Nanobody variants against a Pseudanabaena KH domain-containing protein

The target is a KH domain-containing protein from an unclassified Pseudanabaena.

Target sequence: MPDYLALVKFLIEPLLDKPSALSLDCEKNSAGDRLRVRIAFDALDKGRVLGRYGRTIQAIRTVVTTAAQSANQVVHLDVYDPNPTEKHLNRENSEEPRSRSRSAPPPKRKSIE

Starting nanobody, numbered sequentially along the chain: QVQLQESGGGLVEAGGSLRLSCLGSGLADGIYNWGWFRQAPGKEREFVASIERIGIRTNYADSVKGRFTISRDNAKNTVYLQMSSLKPEDTAVYYCAGTITPDNIVWGQGTQVTVSS

In silico complex, binder last:
């Protein structure tokens, strides 16, 4: 079985404040050409894993699906999200046709103190 | 931009040892997780080992635990994979990987390791 769990762990674990709560599993169909990777983590790490506008998890999906294509497999990543609050925010501000702007969010790295 | 270059691959007999090196150039000090992956002919690329640049956490695939050791030299932006007790099933192209951001992984071109008999 391709080591998709190790690849996902390599990408995600360093982002986590609580890496010990990371839970990964993989199930596949009887033919072995379609796989589902399930990802769960501490709720406090949700923003780090998803990233702004879901971009971080999207990039991870791309890396994994590219690896799967090379192995002639289809892999689906299922991220467990027990609190879909960010999803509701997206629906409230759904102007996605134009929100692919190049404006980088300013990282407010300046210490206030 | 970051580039990774592996070296140290070659032919070695079973039971032997080999050390791989991965040199990062450009803005490689922005890498926060280093990894080694490998791909045997006709097989998928698989994880071998990883080491955090700043933290001390390392991870190993079960198949290499106790035989392989990952280490780093941050001053040289270099990561090493010391391989011992090599087996024919370790034969693969070994790739270095570095994560700069969660959405930006840099890969090396790979170095061939062949373990005979």
């Amino acid at each position: 079985m391709p080591d998709y769990l190790a690849l996902v762990k390599f990408l995600i674990e360093p982002l986590l404040d609580k890496p010990s709560a990371l839970s990964l599993d993989c199930e596949k169909n009887s033919a072995g050409d379609r796989l589902r990777v399930r990802i769960a983590f501490d709720a406090l790490d949700k923003g780090r894993v998803l990233g702004r506008y879901g971009r971080t998890i999207q990039a991870i999906r791309t890396v994994v699906t590219t690896a799967a294509q090379s192995a002639n497999q289809v892999v689906h990543l299922d991220v467990y999200d027990p609190n879909p609050t960010e999803k509701h925010l997206n629906r409230e501000n759904s102007e996605e046709p134009r929100s692919r702007s190049r404006s980088a969010p300013p990282p407010k790295r300046k210490s206030i103190e | 931009q970051v580039q990774l270059q592996e070296s140290g691959g070659g032919l070695v007999e079973a039971g032997g040892s080999l050390r791989l090196s991965c040199l990062g150039s450009g803005l490689a000090d922005g890498i926060y997780n280093w990894g080694w992956f490998r791909q045997a002919p006709g097989k998928e690329r698989e994880f071998v080992a990883s080491i955090e640049r700043i933290g001390i956490r390392t991870n190993y695939a079960d198949s290499v635990k106790g035989r392989f050791t990952i280490s780093r030299d941050n001053a040289k932006n270099t990561v090493y994979l010391q391989m011992s007790s090599l087996k024919p099933e370790d034969t693969a192209v070994y790739y270095c990987a570095g994560t700069i951001t969660p959405d930006n992984i840099v890969w090396g071109q790979g170095t061939q390791v062949t373990v005979s008999s």

All complexes here are predicted, and every effect on binding is judged by calculation rather than measured.

Variant 1. Y32→D/N33→D/S50→D/T99→D is expected to reduce affinity relative to the starting design, which remains the working design. In the starting nanobody, Y32 of CDR1 rests against target P14 and L15. N33, S50 (CDR2) and T99 (CDR3) surround target F10, with N33 also hydrogen-bonding to its backbone. The variant cannot be placed reliably, plausibly because carboxylates are costly to bury against this nonpolar helical surface.

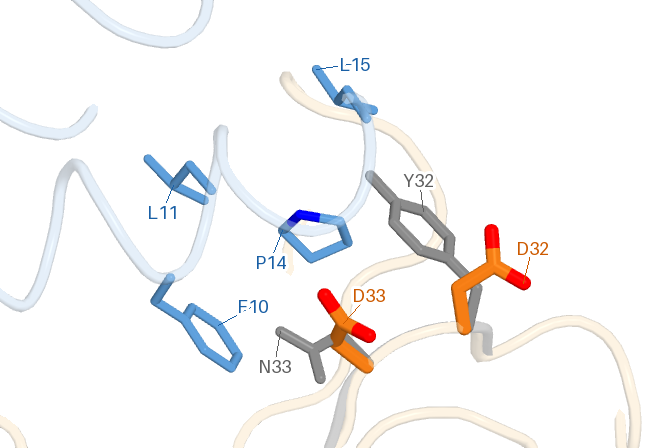
N33→D and Y32→D laid onto the earlier pose near target F10, L11, P14 and L15, with old side chains gray, new ones orange and target residues blue. These views use one predicted model apiece and draw its polar contacts as dashes; the text goes by what most predictions agree on, which may be fewer bonds.

Variant 2. The calculation disfavors S50→Q/R57→L/A97→Q. Nanobody S50 and A97 are small residues touching target F10, while R57 in CDR2 reaches target P19. No dependable binding mode emerges after the changes. Longer, polar glutamines may crowd the aromatic ring, although their effect cannot be separated from the loss of the arginine.

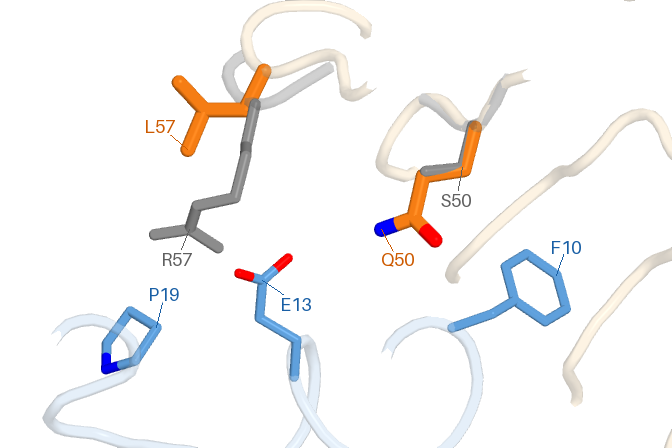
R57→L and S50→Q on the earlier pose, with target F10, E13 and P19.

Variant 3. With N33→L/A97→L/P102→H, affinity is expected to fall. Leucine cannot make the side-chain hydrogen bond that N33 offers the target F10 backbone, and it adds bulk at position 97. Histidine replaces a CDR3 proline that lies against target T56. The predicted complex is uncertain, so any of these could be responsible.

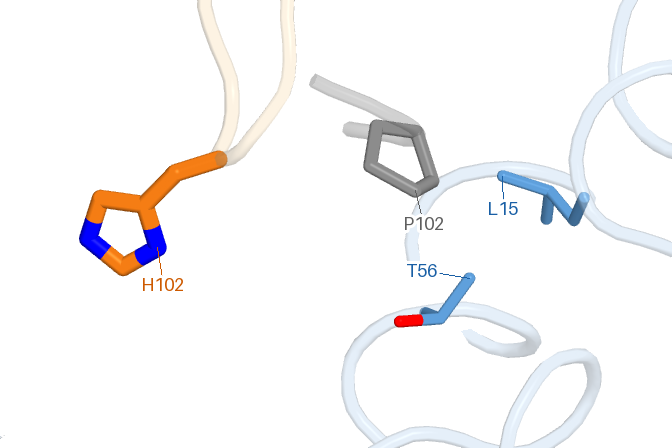
P102→H on the earlier pose, beside target L15 and T56.

Variant 4. I100→L/P102→S, both in CDR3, is disfavored. I100 has no consistent contact with the target, whereas P102 meets target T56, and the variant has no well-defined placement. Losing the proline is the more obvious suspect, since its ring both supplies a contact and restricts the loop backbone.

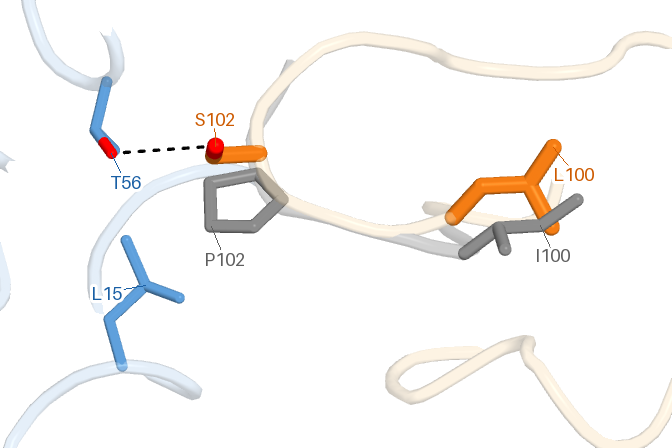
P102→S and I100→L, with target L15 and T56.

Variant 5. Y32→W/A97→H/D103→V/I105→A is expected to reduce affinity. The original residues touch target P14 and L15 (Y32), F10 (A97), A59 (D103), and L11 and V63 (I105). The new complex is too uncertain to interpret. Enlarging positions 32 and 97 while shortening 105 may leave the nanobody crowded in some places and hollow in another.

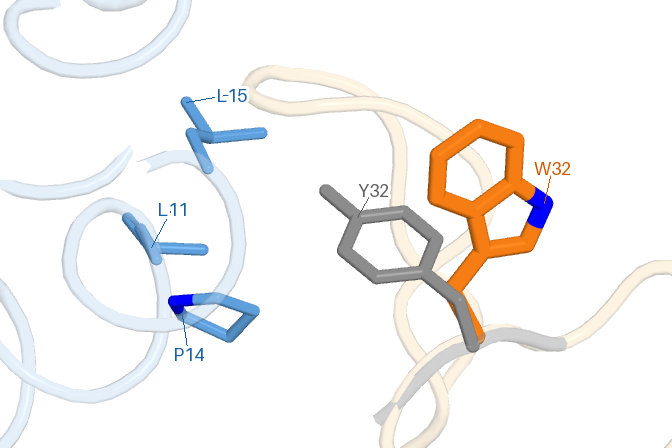
Y32→W on the earlier pose, near target L11, P14 and L15.

Variant 6. Y32→W/E52→W/R57→Y also fares worse than the working design in the calculation. Nanobody Y32 lies against target P14 and L15, E52 only grazes P14, and R57 meets P19. Aromatic rings often stack well against proline, yet no credible arrangement results here. This edge of the site may lack room for so many large rings.

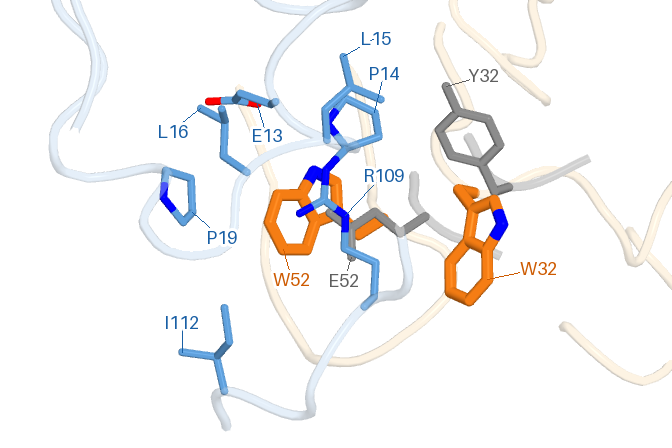
Y32→W and E52→W, with target E13, P14, L15, L16, P19, R109 and I112.

Variant 7. Lower affinity is expected from S50→Y/D103→L/I105→R. Tyrosine puts a large ring where serine adjoins target F10, and arginine brings a charge to where isoleucine meets target L11 and V63. The prediction does not settle on a complex. Either change could mask whatever leucine does at position 103, next to target A59.

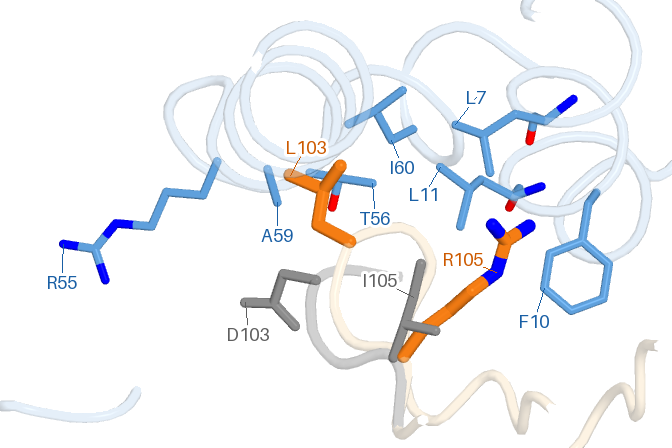
I105→R and D103→L on the earlier pose, with target L7, F10, L11, R55, T56, A59 and I60.

Variant 8. I54→R/D103→T is expected to enhance affinity and becomes the working design. Position 54 in CDR2 makes no lasting target contact with either side chain. D103 touched target A59, whereas T103 reaches target L11 and I60, where an uncharged residue with a methyl group is plausibly a better match. Nanobody I105 gains contact with target F10. Nanobody E52 settles against target P14, although this brings it near the like charge of target E13. The contacts point toward position 103, but the two changes are not tested separately.

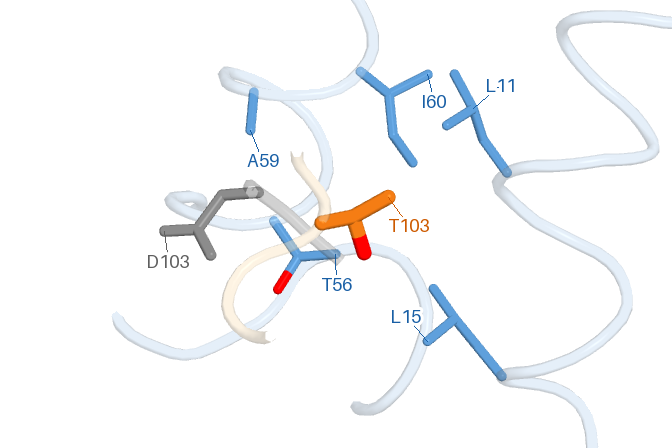
D103→T, with target L11, L15, T56, A59 and I60.

Variant 9. The calculation strongly disfavors N33→R/I105→L. In the working design, N33 hydrogen-bonds to the target F10 backbone and touches F10 and P14, while I105 covers target F10, L11 and V63. The variant loses any reliable placement. Arginine is probably too long to reproduce the asparagine's bond, though leucine's different branching may also matter.

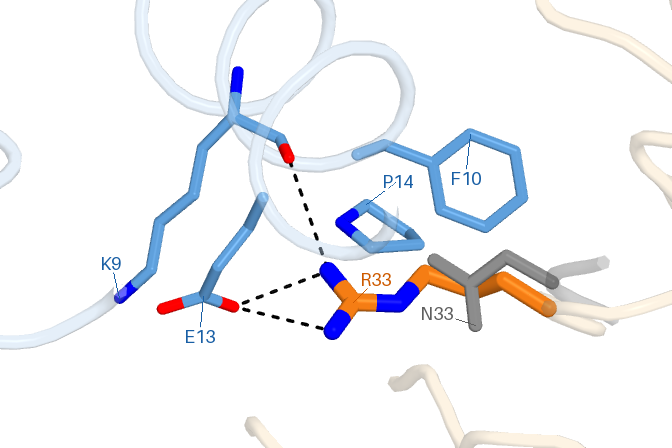
N33→R, with target K9, F10, E13 and P14.

Variant 10. E52→D/N59→Y, both in CDR2, is expected to reduce affinity sharply. Aspartate keeps the negative charge near target E13 but shortens the side chain that touches target P14. Tyrosine replaces the amide that hydrogen-bonds to E13. With no trustworthy complex to inspect, loss of that bond is a reasonable but unproven explanation.

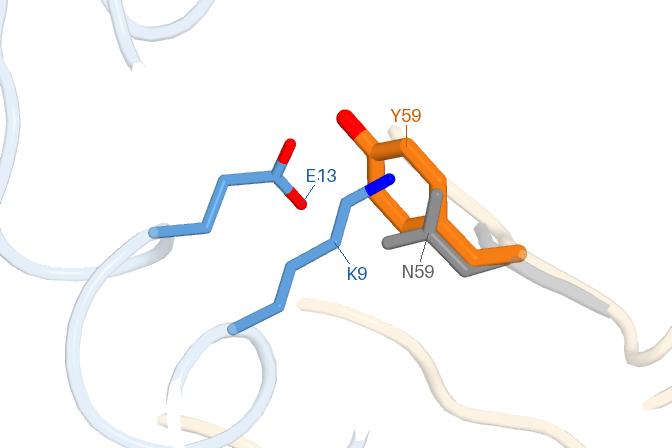
N59→Y on the earlier pose, near target K9 and E13.

Variant 11. S50→Y/R57→V/N59→D is heavily disfavored, and its position on the target is unresolved. Nanobody R57 now lies along target E13 as well as P19, and N59 bonds to E13. The changes remove a positive charge from beside this glutamate and replace its hydrogen-bond partner with a likely repulsive acid. Tyrosine may again crowd target F10.

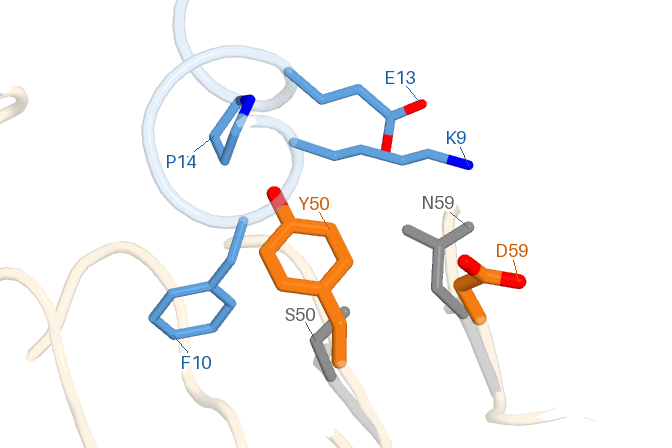
S50→Y and N59→D on the earlier pose, with target K9, F10, E13 and P14.

Variant 12. R57→M/T103→R/N104→T is expected to reduce affinity. M57 keeps contact with target E13 but loses P19. R103 touches target A59 in place of L11 and I60, and T104 gives up the asparagine's marginal contact with A59. Nanobody Y32 gains a hydrogen bond to the target L11 backbone, while E52 loses both its contact with target P14 and its proximity to E13. R103 resembles the original aspartate in its contacts, suggesting that charge of either sign keeps this position out of the nonpolar patch.

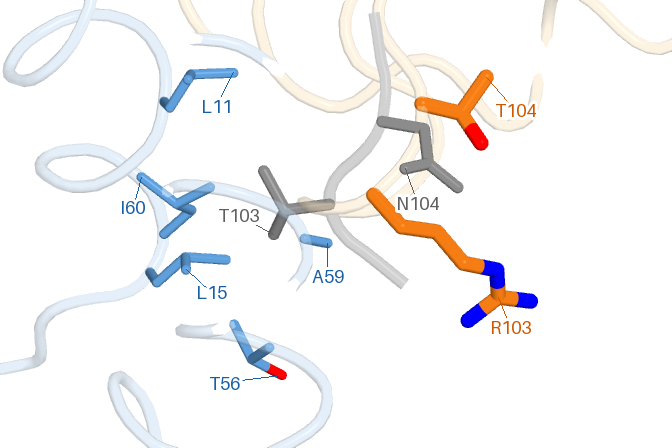
T103→R and N104→T, with target L11, L15, T56, A59 and I60.

Variant 13. Y32→L/T99→V/T103→M is expected to enhance affinity greatly and is adopted as the working design. Y32 no longer held a consistent contact in the previous working design, whereas L32 rests on target P14. V99 keeps threonine's contacts with target F10 and L11, with a methyl replacing the hydroxyl. M103 retains target L11 and I60 and extends to L15, T56 and A59. Its flexible, nonpolar chain appears to fill the space between the target helices. That is the most visible difference, but the gain belongs to the three changes together.

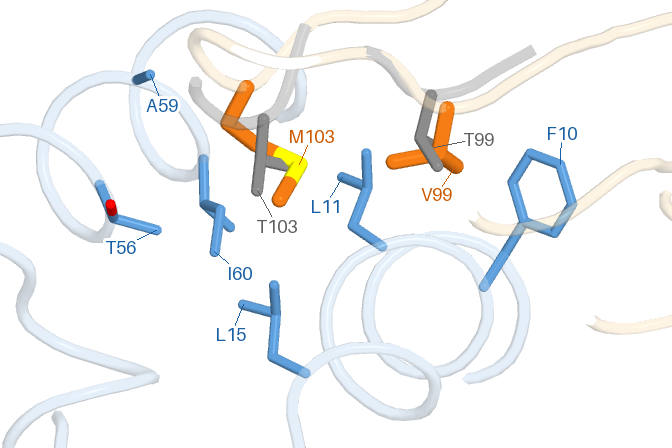
T103→M and T99→V, with target F10, L11, L15, T56, A59 and I60.

Variant 14. L32→Y/G35→P, both in CDR1, is strongly disfavored. Tyrosine displaces the leucine on target P14, and proline replaces a glycine that just brushes target F10. No reliable complex is found. Earlier designs accommodate Y32, so suspicion falls more on proline, which could distort the strand at position 35.

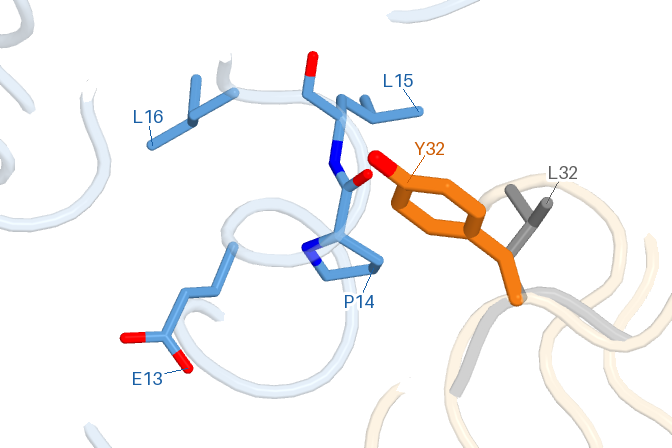
L32→Y on the earlier pose, with target E13, P14, L15 and L16.

Variant 15. A large drop in affinity is expected for G35→V/R57→E, whose placement is uncertain. Valine adds a branched side chain where glycine leaves room for target F10. Glutamate reverses the charge of the residue lying along target E13 and P19. Crowding and repulsion are both plausible causes.

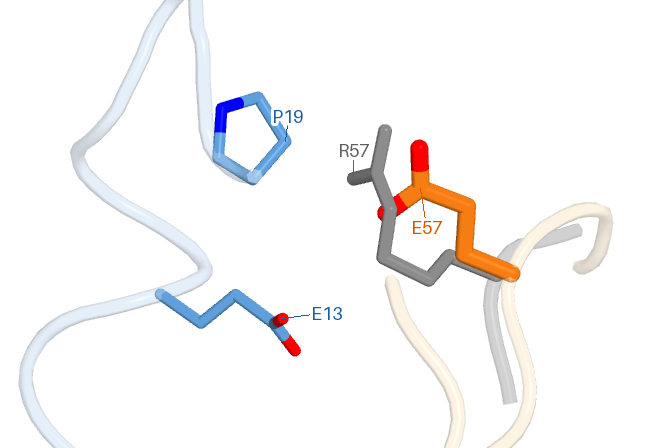
R57→E on the earlier pose, near target E13 and P19.

Variant 16. G35→I/A97→G/V99→F/M103→F fares far worse in the calculation. Positions 35, 97 and 99 all border target F10, and M103 spans the patch around target L11 and I60. Although no polar side chain is added, a well-defined complex is lost. Shape therefore seems to matter as well as hydrophobicity, and rigid rings may not fit where valine and methionine do.

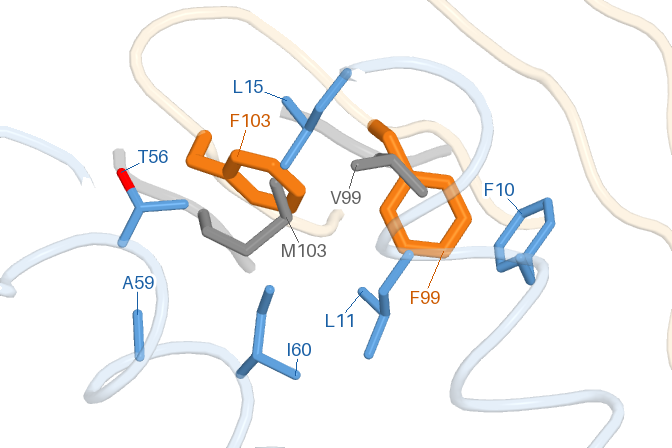
M103→F and V99→F on the earlier pose, with target F10, L11, L15, T56, A59 and I60.

Variant 17. L32→Y/G35→A/S50→N/N59→F is expected to reduce affinity substantially. It replaces the leucine on target P14 and enlarges both G35 and S50 beside target F10. Phenylalanine also cannot supply the hydrogen bonds that N59 makes to target K9 and E13 in the working design. The prediction is too unsettled to distinguish these effects.

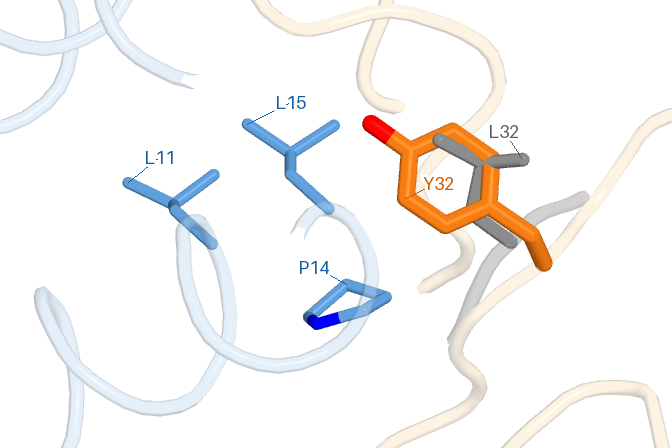
L32→Y on the earlier pose, beside target L11, P14 and L15.

Variant 18. The calculation favors A28→V/R53→S/I56→G/I100→L, which is carried forward. These positions, spread over all three CDRs, have no persistent target contact before or after, so the contacts do not explain the gain. An effect on loop shape is possible. The presence of I100→L here fits the idea that P102→S was the problem in variant 4, although the surrounding sequence differs.

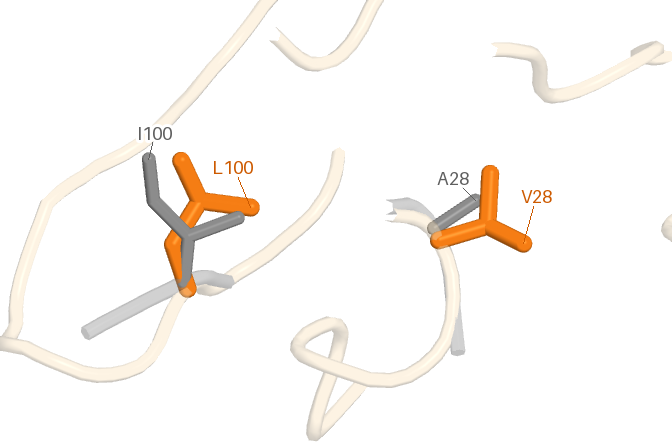
A28→V and I100→L, with no target residue close enough to be drawn.

Variant 18 is the best design overall, with a confidently modelled interface and a predicted affinity far above that of the start. It carries A28→V/Y32→L/R53→S/I54→R/I56→G/T99→V/I100→L/D103→M.

Final sequence: QVQLQESGGGLVEAGGSLRLSCLGSGLVDGILNWGWFRQAPGKEREFVASIESRGGRTNYADSVKGRFTISRDNAKNTVYLQMSSLKPEDTAVYYCAGVLTPMNIVWGQGTQVTVSS

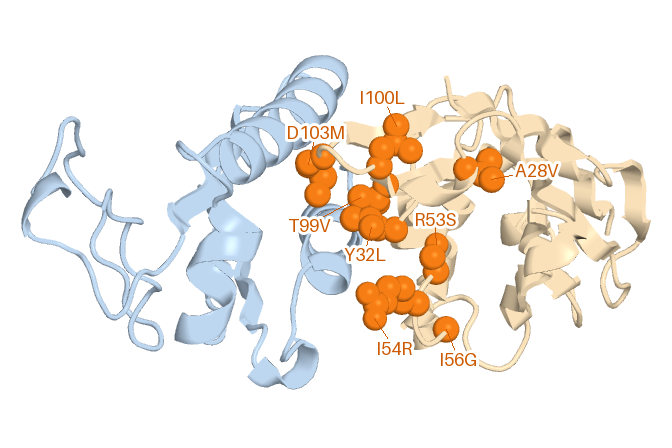
The whole final complex, with the target pale blue, the nanobody pale orange and side chains that differ from the start as orange spheres.

The predictions favor a binder that fits closely around target F10 and covers the neighboring nonpolar helical surface. Nanobody N33, F37, S50, A97, V99 and I105 enclose F10, with N33 bonding to its backbone. Small residues at 35, 50 and 97 are preferred, as every variant that enlarges one is disfavored. Framework F47 and E44 extend the interface to target A6 and to M1 and P2, respectively.

Across target L11, L15, T56, A59, I60 and V63, the calculation favors uncharged, well-fitted side chains: flexible methionine at nanobody position 103, supported by valine at 99 and isoleucine at 105. Hydrophobicity does not guarantee a gain, since variants with valine, leucine or phenylalanine at 103 are disfavored in combination with other changes. Leucine at nanobody position 32 suits target P14. At the polar edge, the favored designs keep N59 as a hydrogen-bond partner for target E13, and R57 alongside E13 and P19.

The predictions argue against charges in the nonpolar patch, added bulk around target F10, new acids beside target E13, and replacing nanobody N33 or N59. Because every variant combines changes, these preferences are inferred from recurring patterns and are not established for any single residue.